# Changing a nanobody against a pancreatic secretory trypsin inhibitor-like protein

The starting design is a 125-residue nanobody that sits against its target, a pancreatic secretory trypsin inhibitor-like protein from Archosauria, mainly through its CDR3 loop. Everything said here about structures and binding comes from computation, not measurement.

Target: MKATVLFLLLSLALCCYQGNAETGGAAGRGTEATCGNYNLRKGCTKIFDPICGTDNLLYGNECLLCFQNLQRNTNVRIKNRGMC

Starting nanobody: QVQLVESGGGVVQPGRSLRLSCAASGSISSFELIGWYRQAPGKQRELVASIIIRYGITNYADSVKGRFTISRDNSKNTMYLQMNSLKPEDTAVYYCYALKLIDETPNAGIYRVYWGQGTQVTVSS

Numbering is sequential along each chain, with no antibody scheme. The binder's CDR3 lies along a target strand spanning Leu57 to Tyr59, reaching the helix that bears Gln68 and Arg72 and the loops that bear Phe48 and Met83. Each round changes the binder and is compared with the parent, the best design so far.

## Round 1: Leu99→Ala/Val113→Ile

Leu99 packs against target Phe48, Leu58 and Met83, and Val113 against target Leu58, Met83 and Cys84. Does this pair of changes damage the interface?

Prediction: Yes, binding likely suffers badly. No reliable pose emerges. Alanine may leave a hydrophobic gap, or isoleucine may crowd the same patch.

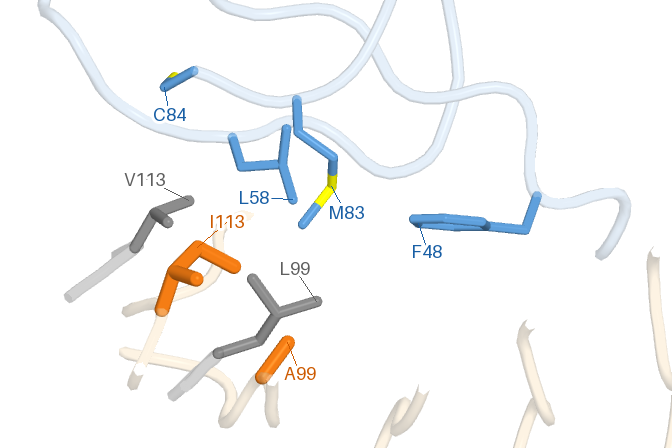
Leu99→Ala/Val113→Ile beside target Phe48, Leu58, Met83 and Cys84, with old side chains gray, new ones orange and target residues blue. Here and below, any dashes link polar atoms that lie close in one sampled model; only those that persist from model to model count as bonds in the text.

## Round 2: Thr58→Val/Asn59→Asp/Tyr97→Glu/Tyr111→Leu

The binder's Thr58 and Asn59, in CDR2, make no steady contact. Tyr97 rests on target Met83, while Tyr111 packs against target Leu58 and hydrogen-bonds to it backbone to backbone. What is the likely effect?

Prediction: Likely a large loss in binding. The model cannot place the binder confidently, plausibly because both aromatic rings are gone from a hydrophobic surface.

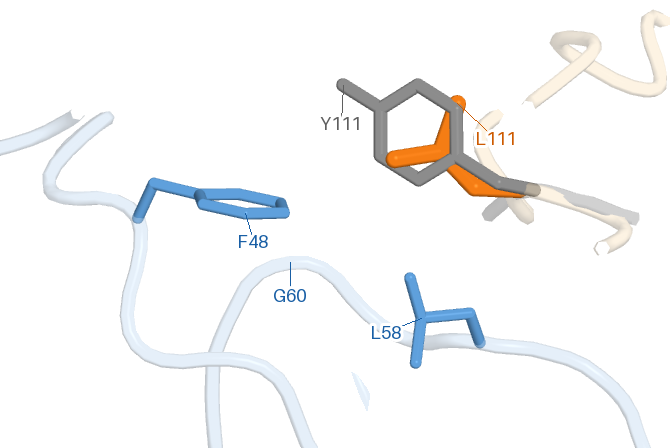
Tyr111→Leu, laid onto the parent's pose, with target Phe48, Leu58 and Gly60.

## Round 3: Leu33→Met/Ala108→Tyr

Leu33, in CDR1, has no steady partner, and Ala108 makes a backbone hydrogen bond to target Gln68. Is binding preserved, improved or reduced?

Prediction: Improved, and this becomes the parent. Tyr108 keeps the hydrogen bond and adds packing against Gln68, while Met33 finds no lasting contact. The ring's coverage of the helix may explain the gain, though neither change is tested alone.

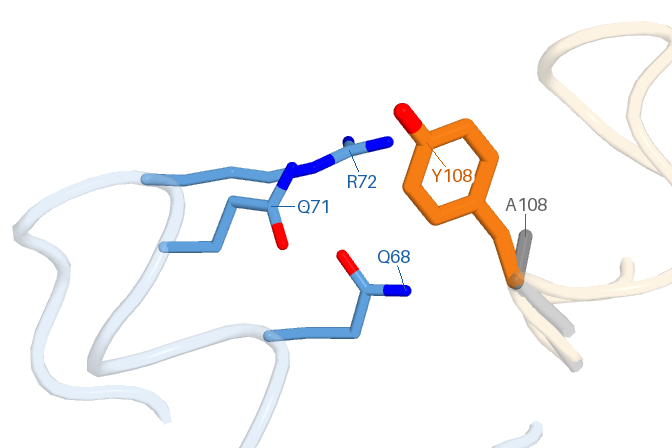
Ala108→Tyr beside target Gln68, Gln71 and Arg72.

## Round 4: Leu99→Tyr/Gly109→Arg

Leu99 sits against target Phe48 and Leu58, and Gly109 pairs its backbone with target Gly60. What is the verdict?

Prediction: Strongly detrimental. No convincing complex forms. Tyrosine may fit leucine's space poorly, and arginine may bring unwelcome charge near target Lys46.

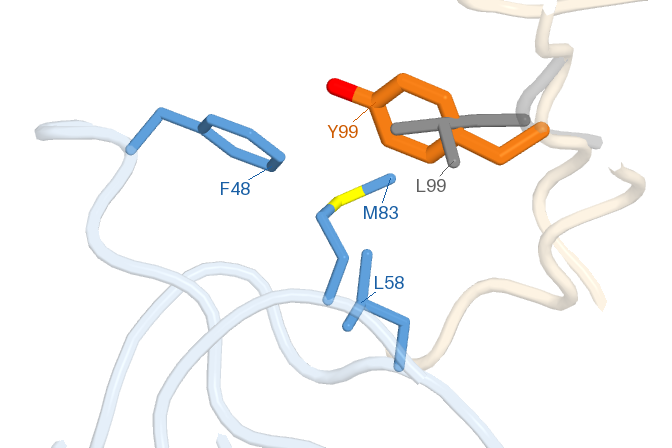
Leu99→Tyr, laid onto the parent's pose, with target Phe48, Leu58 and Met83.

## Round 5: Tyr97→His/Asp103→Ile/Tyr108→Lys/Tyr111→Leu

Asp103 forms a salt bridge with target Arg72, and Tyr97, Tyr108 and Tyr111 touch target Met83, Gln68 and Leu58 respectively. Do these changes harm the interface?

Prediction: Yes, binding likely suffers severely. The pose becomes uncertain. Isoleucine cannot form a salt bridge, but with the tyrosines also replaced, no single cause stands out.

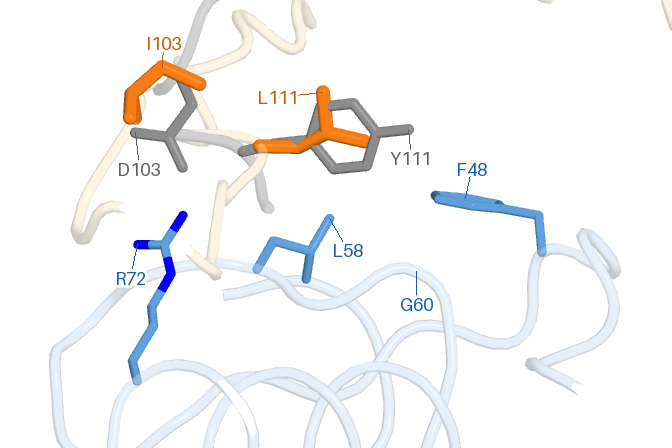
Asp103→Ile/Tyr111→Leu, laid onto the parent's pose, with target Phe48, Leu58, Gly60 and Arg72.

## Round 6: Ile52→Arg/Lys100→Arg/Asn107→Tyr/Tyr108→Ala

Ile52 and Lys100 lack steady contacts, Asn107 grazes target Lys46 and Leu64, and Tyr108 packs against and hydrogen-bonds to target Gln68. What effect should we expect?

Prediction: Likely no real change, so the parent stays. Ala108 keeps only the backbone bond, Tyr107 packs against Lys46, Arg52 brushes target Lys46 and Phe48, and Arg100 has no steady partner. The new contacts may offset the lost packing.

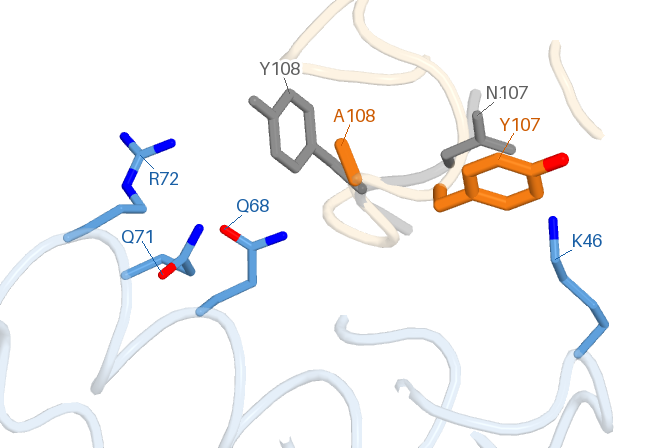
Asn107→Tyr/Tyr108→Ala with target Lys46, Gln68, Gln71 and Arg72.

## Round 7: Tyr97→Ile/Asn107→Tyr

Tyr97 lies on target Met83, and Asn107 lightly touches target Lys46 and Leu64. Does binding hold, rise or fall?

Prediction: Reduced. The pose shifts, with Ile97 still on Met83 but Tyr107 against target Gly43. The binder's Tyr37, Leu99 and Tyr108 lose their packing against target Met83, Phe48 and Gln68 respectively. Since round 6 accommodates Tyr107, suspicion leans toward Ile97.

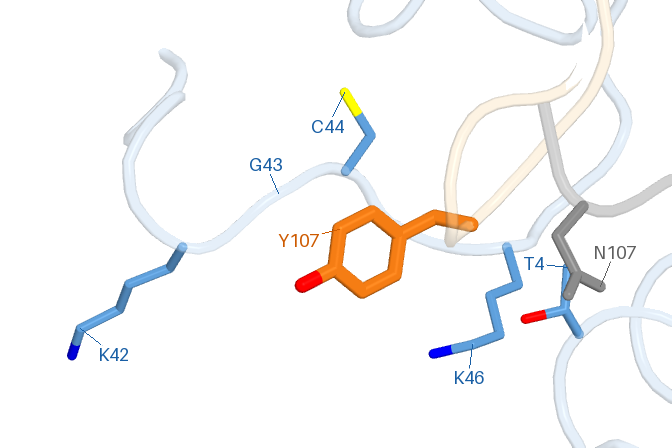
Asn107→Tyr, with the parent laid onto the new pose, near target Thr4, Lys42, Gly43, Cys44 and Lys46.

## Round 8: Leu99→Phe/Tyr111→His

Both old side chains pack against target Leu58, and Leu99 also meets target Phe48. What is the verdict on this pair?

Prediction: Highly detrimental. The binder finds no dependable placement. Both newcomers are aromatic, so this patch may need particular shapes rather than just any ring.

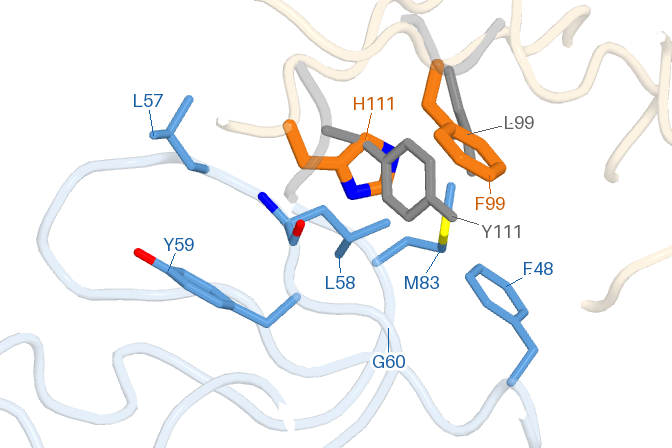
Leu99→Phe/Tyr111→His, laid onto the parent's pose, with target Phe48, Leu57 to Gly60, and Met83.

## Round 9: Met33→Arg/Gly109→Met

Met33 has no steady contact, and Gly109 offers only its backbone bond to target Gly60. Do these changes damage the interface?

Prediction: No, they likely benefit binding, and this becomes the parent. Met109 keeps the bond and packs against target Lys46, Gly60 and Leu64. Arg33 settles on target Phe48, and framework Arg45 gains a hydrogen bond to the backbone of target Met83. Flexible, nonpolar methionine seems to fill unused space, though Arg33 may share the credit.

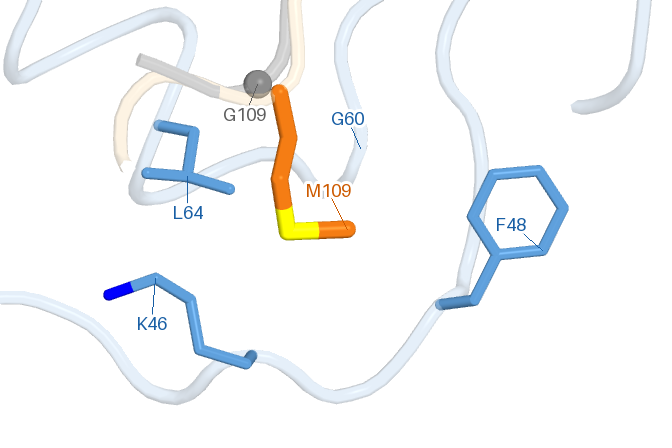
Gly109→Met among target Lys46, Phe48, Gly60 and Leu64.

## Round 10: Leu99→Tyr/Tyr108→Phe

In this parent, Leu99 contacts target Phe48, Leu58 and Met83, and Tyr108 leans on target Phe67. What is the likely effect?

Prediction: Likely a large loss in binding. Tyr99 keeps the same neighbours, and Phe108 touches target Phe67, Gln68, Gln71 and Arg72. However, Arg33 leaves Phe48 and Arg45 loses its bond to Met83, perhaps because the bulkier Tyr99 disturbs that side of the interface.

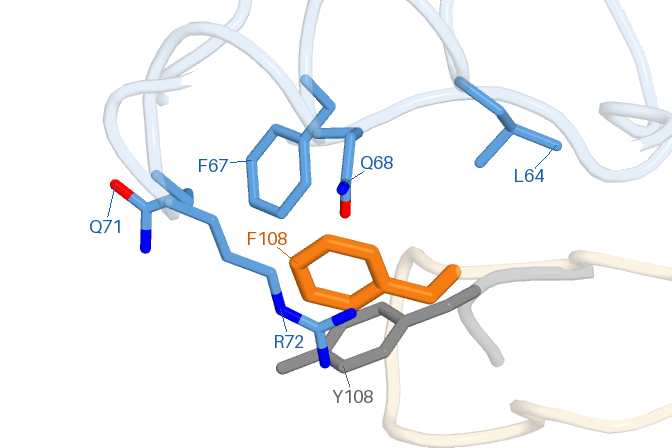
Tyr108→Phe beside target Leu64, Phe67, Gln68, Gln71 and Arg72.

## Round 11: Thr105→Val/Asn107→Asp/Ile110→Val/Val113→Thr

Thr105 has no steady partner, and Asn107 rests on target Lys46. Ile110 packs against target Leu57, Tyr59 and Gln68, and Val113 against target Leu58, Met83 and Cys84. Is binding preserved, improved or reduced?

Prediction: Improved, making this the parent. Asp107 and Val110 keep the same partners, Val105 still has none, Thr113 only skims its neighbours, and Arg45's bond to target Met83 disappears. These contacts do not explain the gain. Aspartate may complement the charge of Lys46, although no salt bridge is seen.

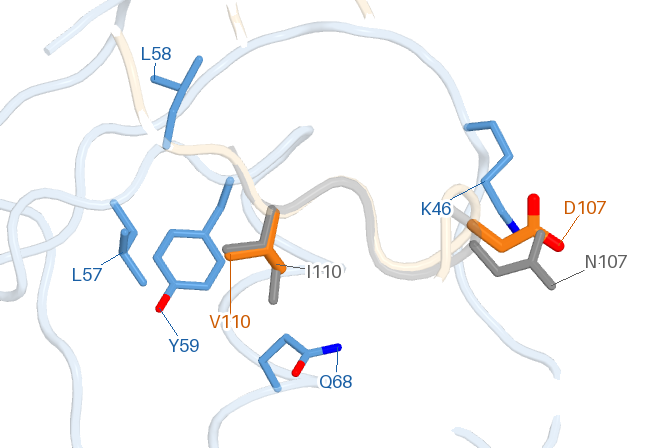
Asn107→Asp/Ile110→Val with target Lys46, Leu57, Leu58, Tyr59 and Gln68.

## Round 12: Arg33→Gly/Val110→Pro/Arg112→Thr/Thr113→Ala

Arg33 lies on target Phe48, and Val110 on target Leu57, Tyr59 and Gln68. Arg112 grazes target Leu57, and Thr113 grazes target Leu58, Met83 and Cys84. What is the verdict?

Prediction: Strongly detrimental. No trustworthy pose remains. Proline may distort the backbone between the hydrogen-bonding residues 109 and 111, while glycine gives up the Phe48 packing.

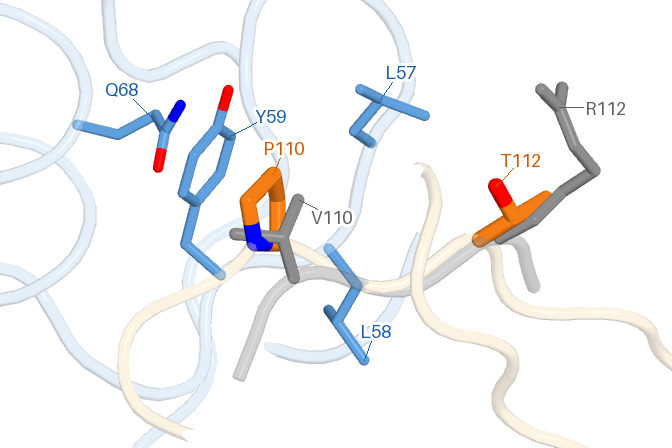
Val110→Pro/Arg112→Thr with target Leu57, Leu58, Tyr59 and Gln68.

## Round 13: Arg33→Asp/Tyr97→Arg/Ile102→Leu/Tyr111→Gln

In that order, the old residues pack against target Phe48, Met83, Leu57 and Leu58. Does the interface suffer?

Prediction: Yes, binding likely suffers greatly. The model settles on no clear arrangement. Aspartate, arginine and glutamine probably make poor replacements against these nonpolar partners.

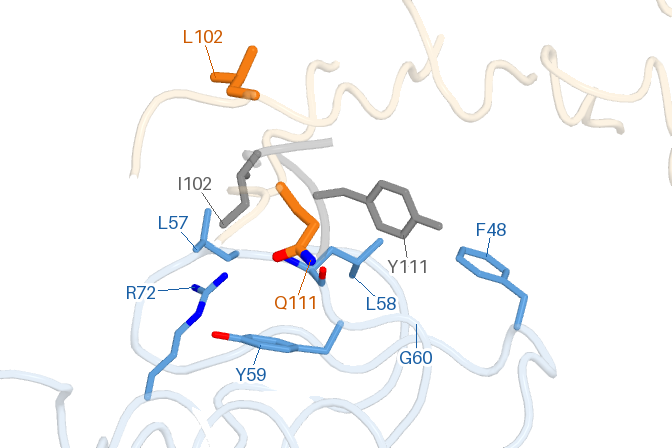
Ile102→Leu/Tyr111→Gln, laid onto the parent's pose, with target Phe48, Leu57 to Gly60, and Arg72.

## Round 14: Asp103→Ala/Tyr111→Glu

Asp103 pairs with target Arg72, and Tyr111 lies against target Leu58. What is the likely effect?

Prediction: Likely a steep loss in binding. The complex is not modelled with confidence. Removing the salt bridge and putting a charge beside Leu58 could each contribute.

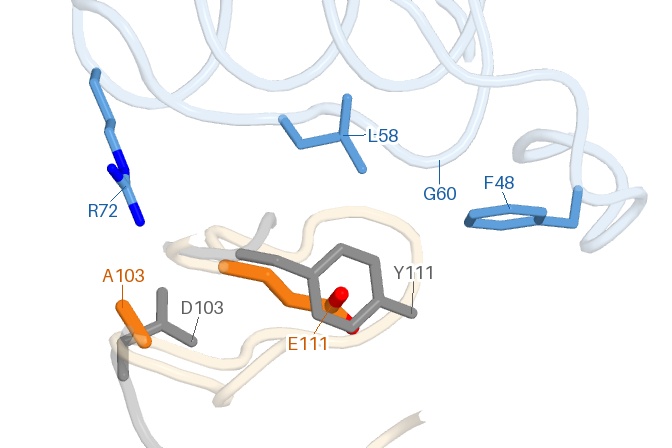
Asp103→Ala/Tyr111→Glu, laid onto the parent's pose, with target Phe48, Leu58, Gly60 and Arg72.

## Round 15: Val110→Ile/Tyr111→His

Val110 touches target Leu57, Tyr59 and Gln68, while Tyr111 meets target Leu58 through both packing and backbone. Does binding hold, rise or fall?

Prediction: Greatly reduced. Ile110 keeps the same partners. His111 retains the backbone pairing and adds a hydrogen bond to Leu58's backbone, but no longer packs against it. Asp103's salt bridge and Asp107's contact with target Lys46 also vanish. Earlier parents carry Ile110, so histidine is the likelier cause, suggesting that a hydrogen bond cannot replace tyrosine's packing.

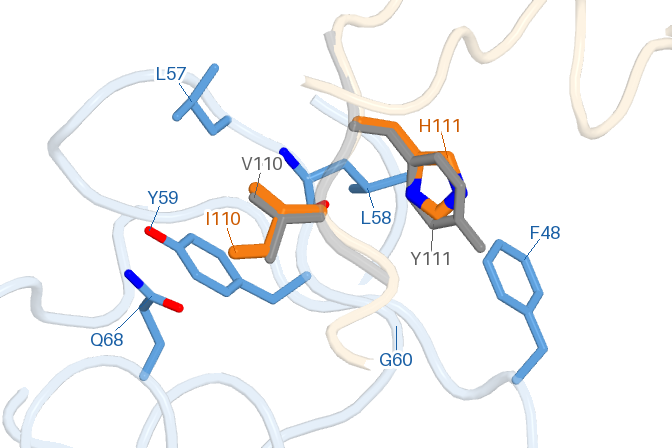
Val110→Ile/Tyr111→His with target Phe48, Leu57 to Gly60, and Gln68.

## Round 16: Ile102→Arg/Tyr108→Phe

Ile102 packs against target Leu57, and Tyr108 against target Phe67 and Gln68. What is the verdict?

Prediction: Neutral, so the parent stays. Both replacements keep the same contacts. Arginine's hydrocarbon stem may stand in for isoleucine, and the hydroxyl at 108 seems dispensable, which points further toward Tyr99 as the problem in round 10.

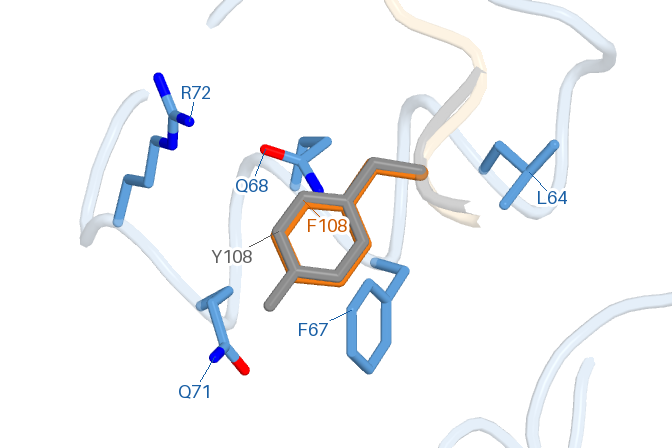
Tyr108→Phe near target Leu64, Phe67, Gln68, Gln71 and Arg72.

## Round 17: Tyr111→Leu/Arg112→Phe

Tyr111 packs against target Leu58 and pairs with its backbone, while Arg112 brushes target Leu57. Do these changes damage the interface?

Prediction: Yes, binding likely suffers badly. The binder shifts, leaving Leu111 against target Phe67, Phe112 just touching that residue, and Tyr108 off target Gln68. Hydrophobicity alone seems insufficient at 111, though Phe112 may contribute.

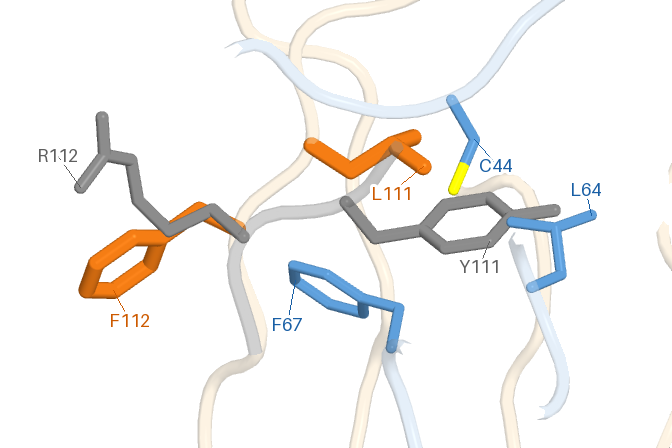
Tyr111→Leu/Arg112→Phe, with the parent laid onto the new pose, near target Cys44, Leu64 and Phe67.

## The resulting design

The best design comes from round 11 and also builds on rounds 3 and 9. It has a confidently modelled interface and is predicted to bind far better than the start.

Final nanobody: QVQLVESGGGVVQPGRSLRLSCAASGSISSFERIGWYRQAPGKQRELVASIIIRYGITNYADSVKGRFTISRDNSKNTMYLQMNSLKPEDTAVYYCYALKLIDEVPDYMVYRTYWGQGTQVTVSS

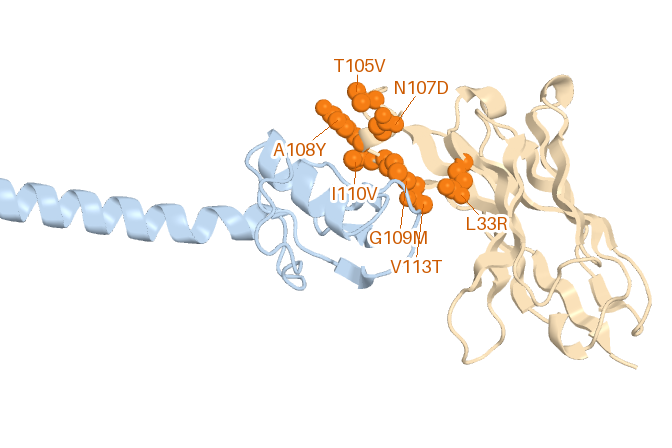
The whole final complex, with the target pale blue, the binder pale orange and side chains that differ from the start as orange spheres.

## What this target wants

The predictions favor a CDR3 whose residues 109 and 111 pair their backbones with target Gly60 and Leu58. The target's hydrophobic patch of Phe48, Leu58 and Met83 suits binder Leu99, Tyr111 and Tyr97. Every variant replacing one of these fares worse, though always alongside other changes. Framework Tyr37 and Trp115 also cover target Met83, and Arg45 and Trp115 hydrogen-bond to the backbone of target Cys84.

Around this core, the models favor methionine at 109 against target Lys46, Phe48, Gly60 and Leu64, and valine or isoleucine at 110 against target Leu57 and Tyr59. They also favor an aromatic ring at 108 on target Phe67 and Gln68, Arg33 on target Phe48, and Asp103 and Asp107 by target Arg72 and Lys46 respectively. Position 102 accepts isoleucine or arginine.

The predictions argue against shrinking or enlarging Leu99, replacing Tyr97 or Tyr111 with polar or aliphatic residues, and, less certainly, putting proline at 110 or giving up the Asp103 salt bridge.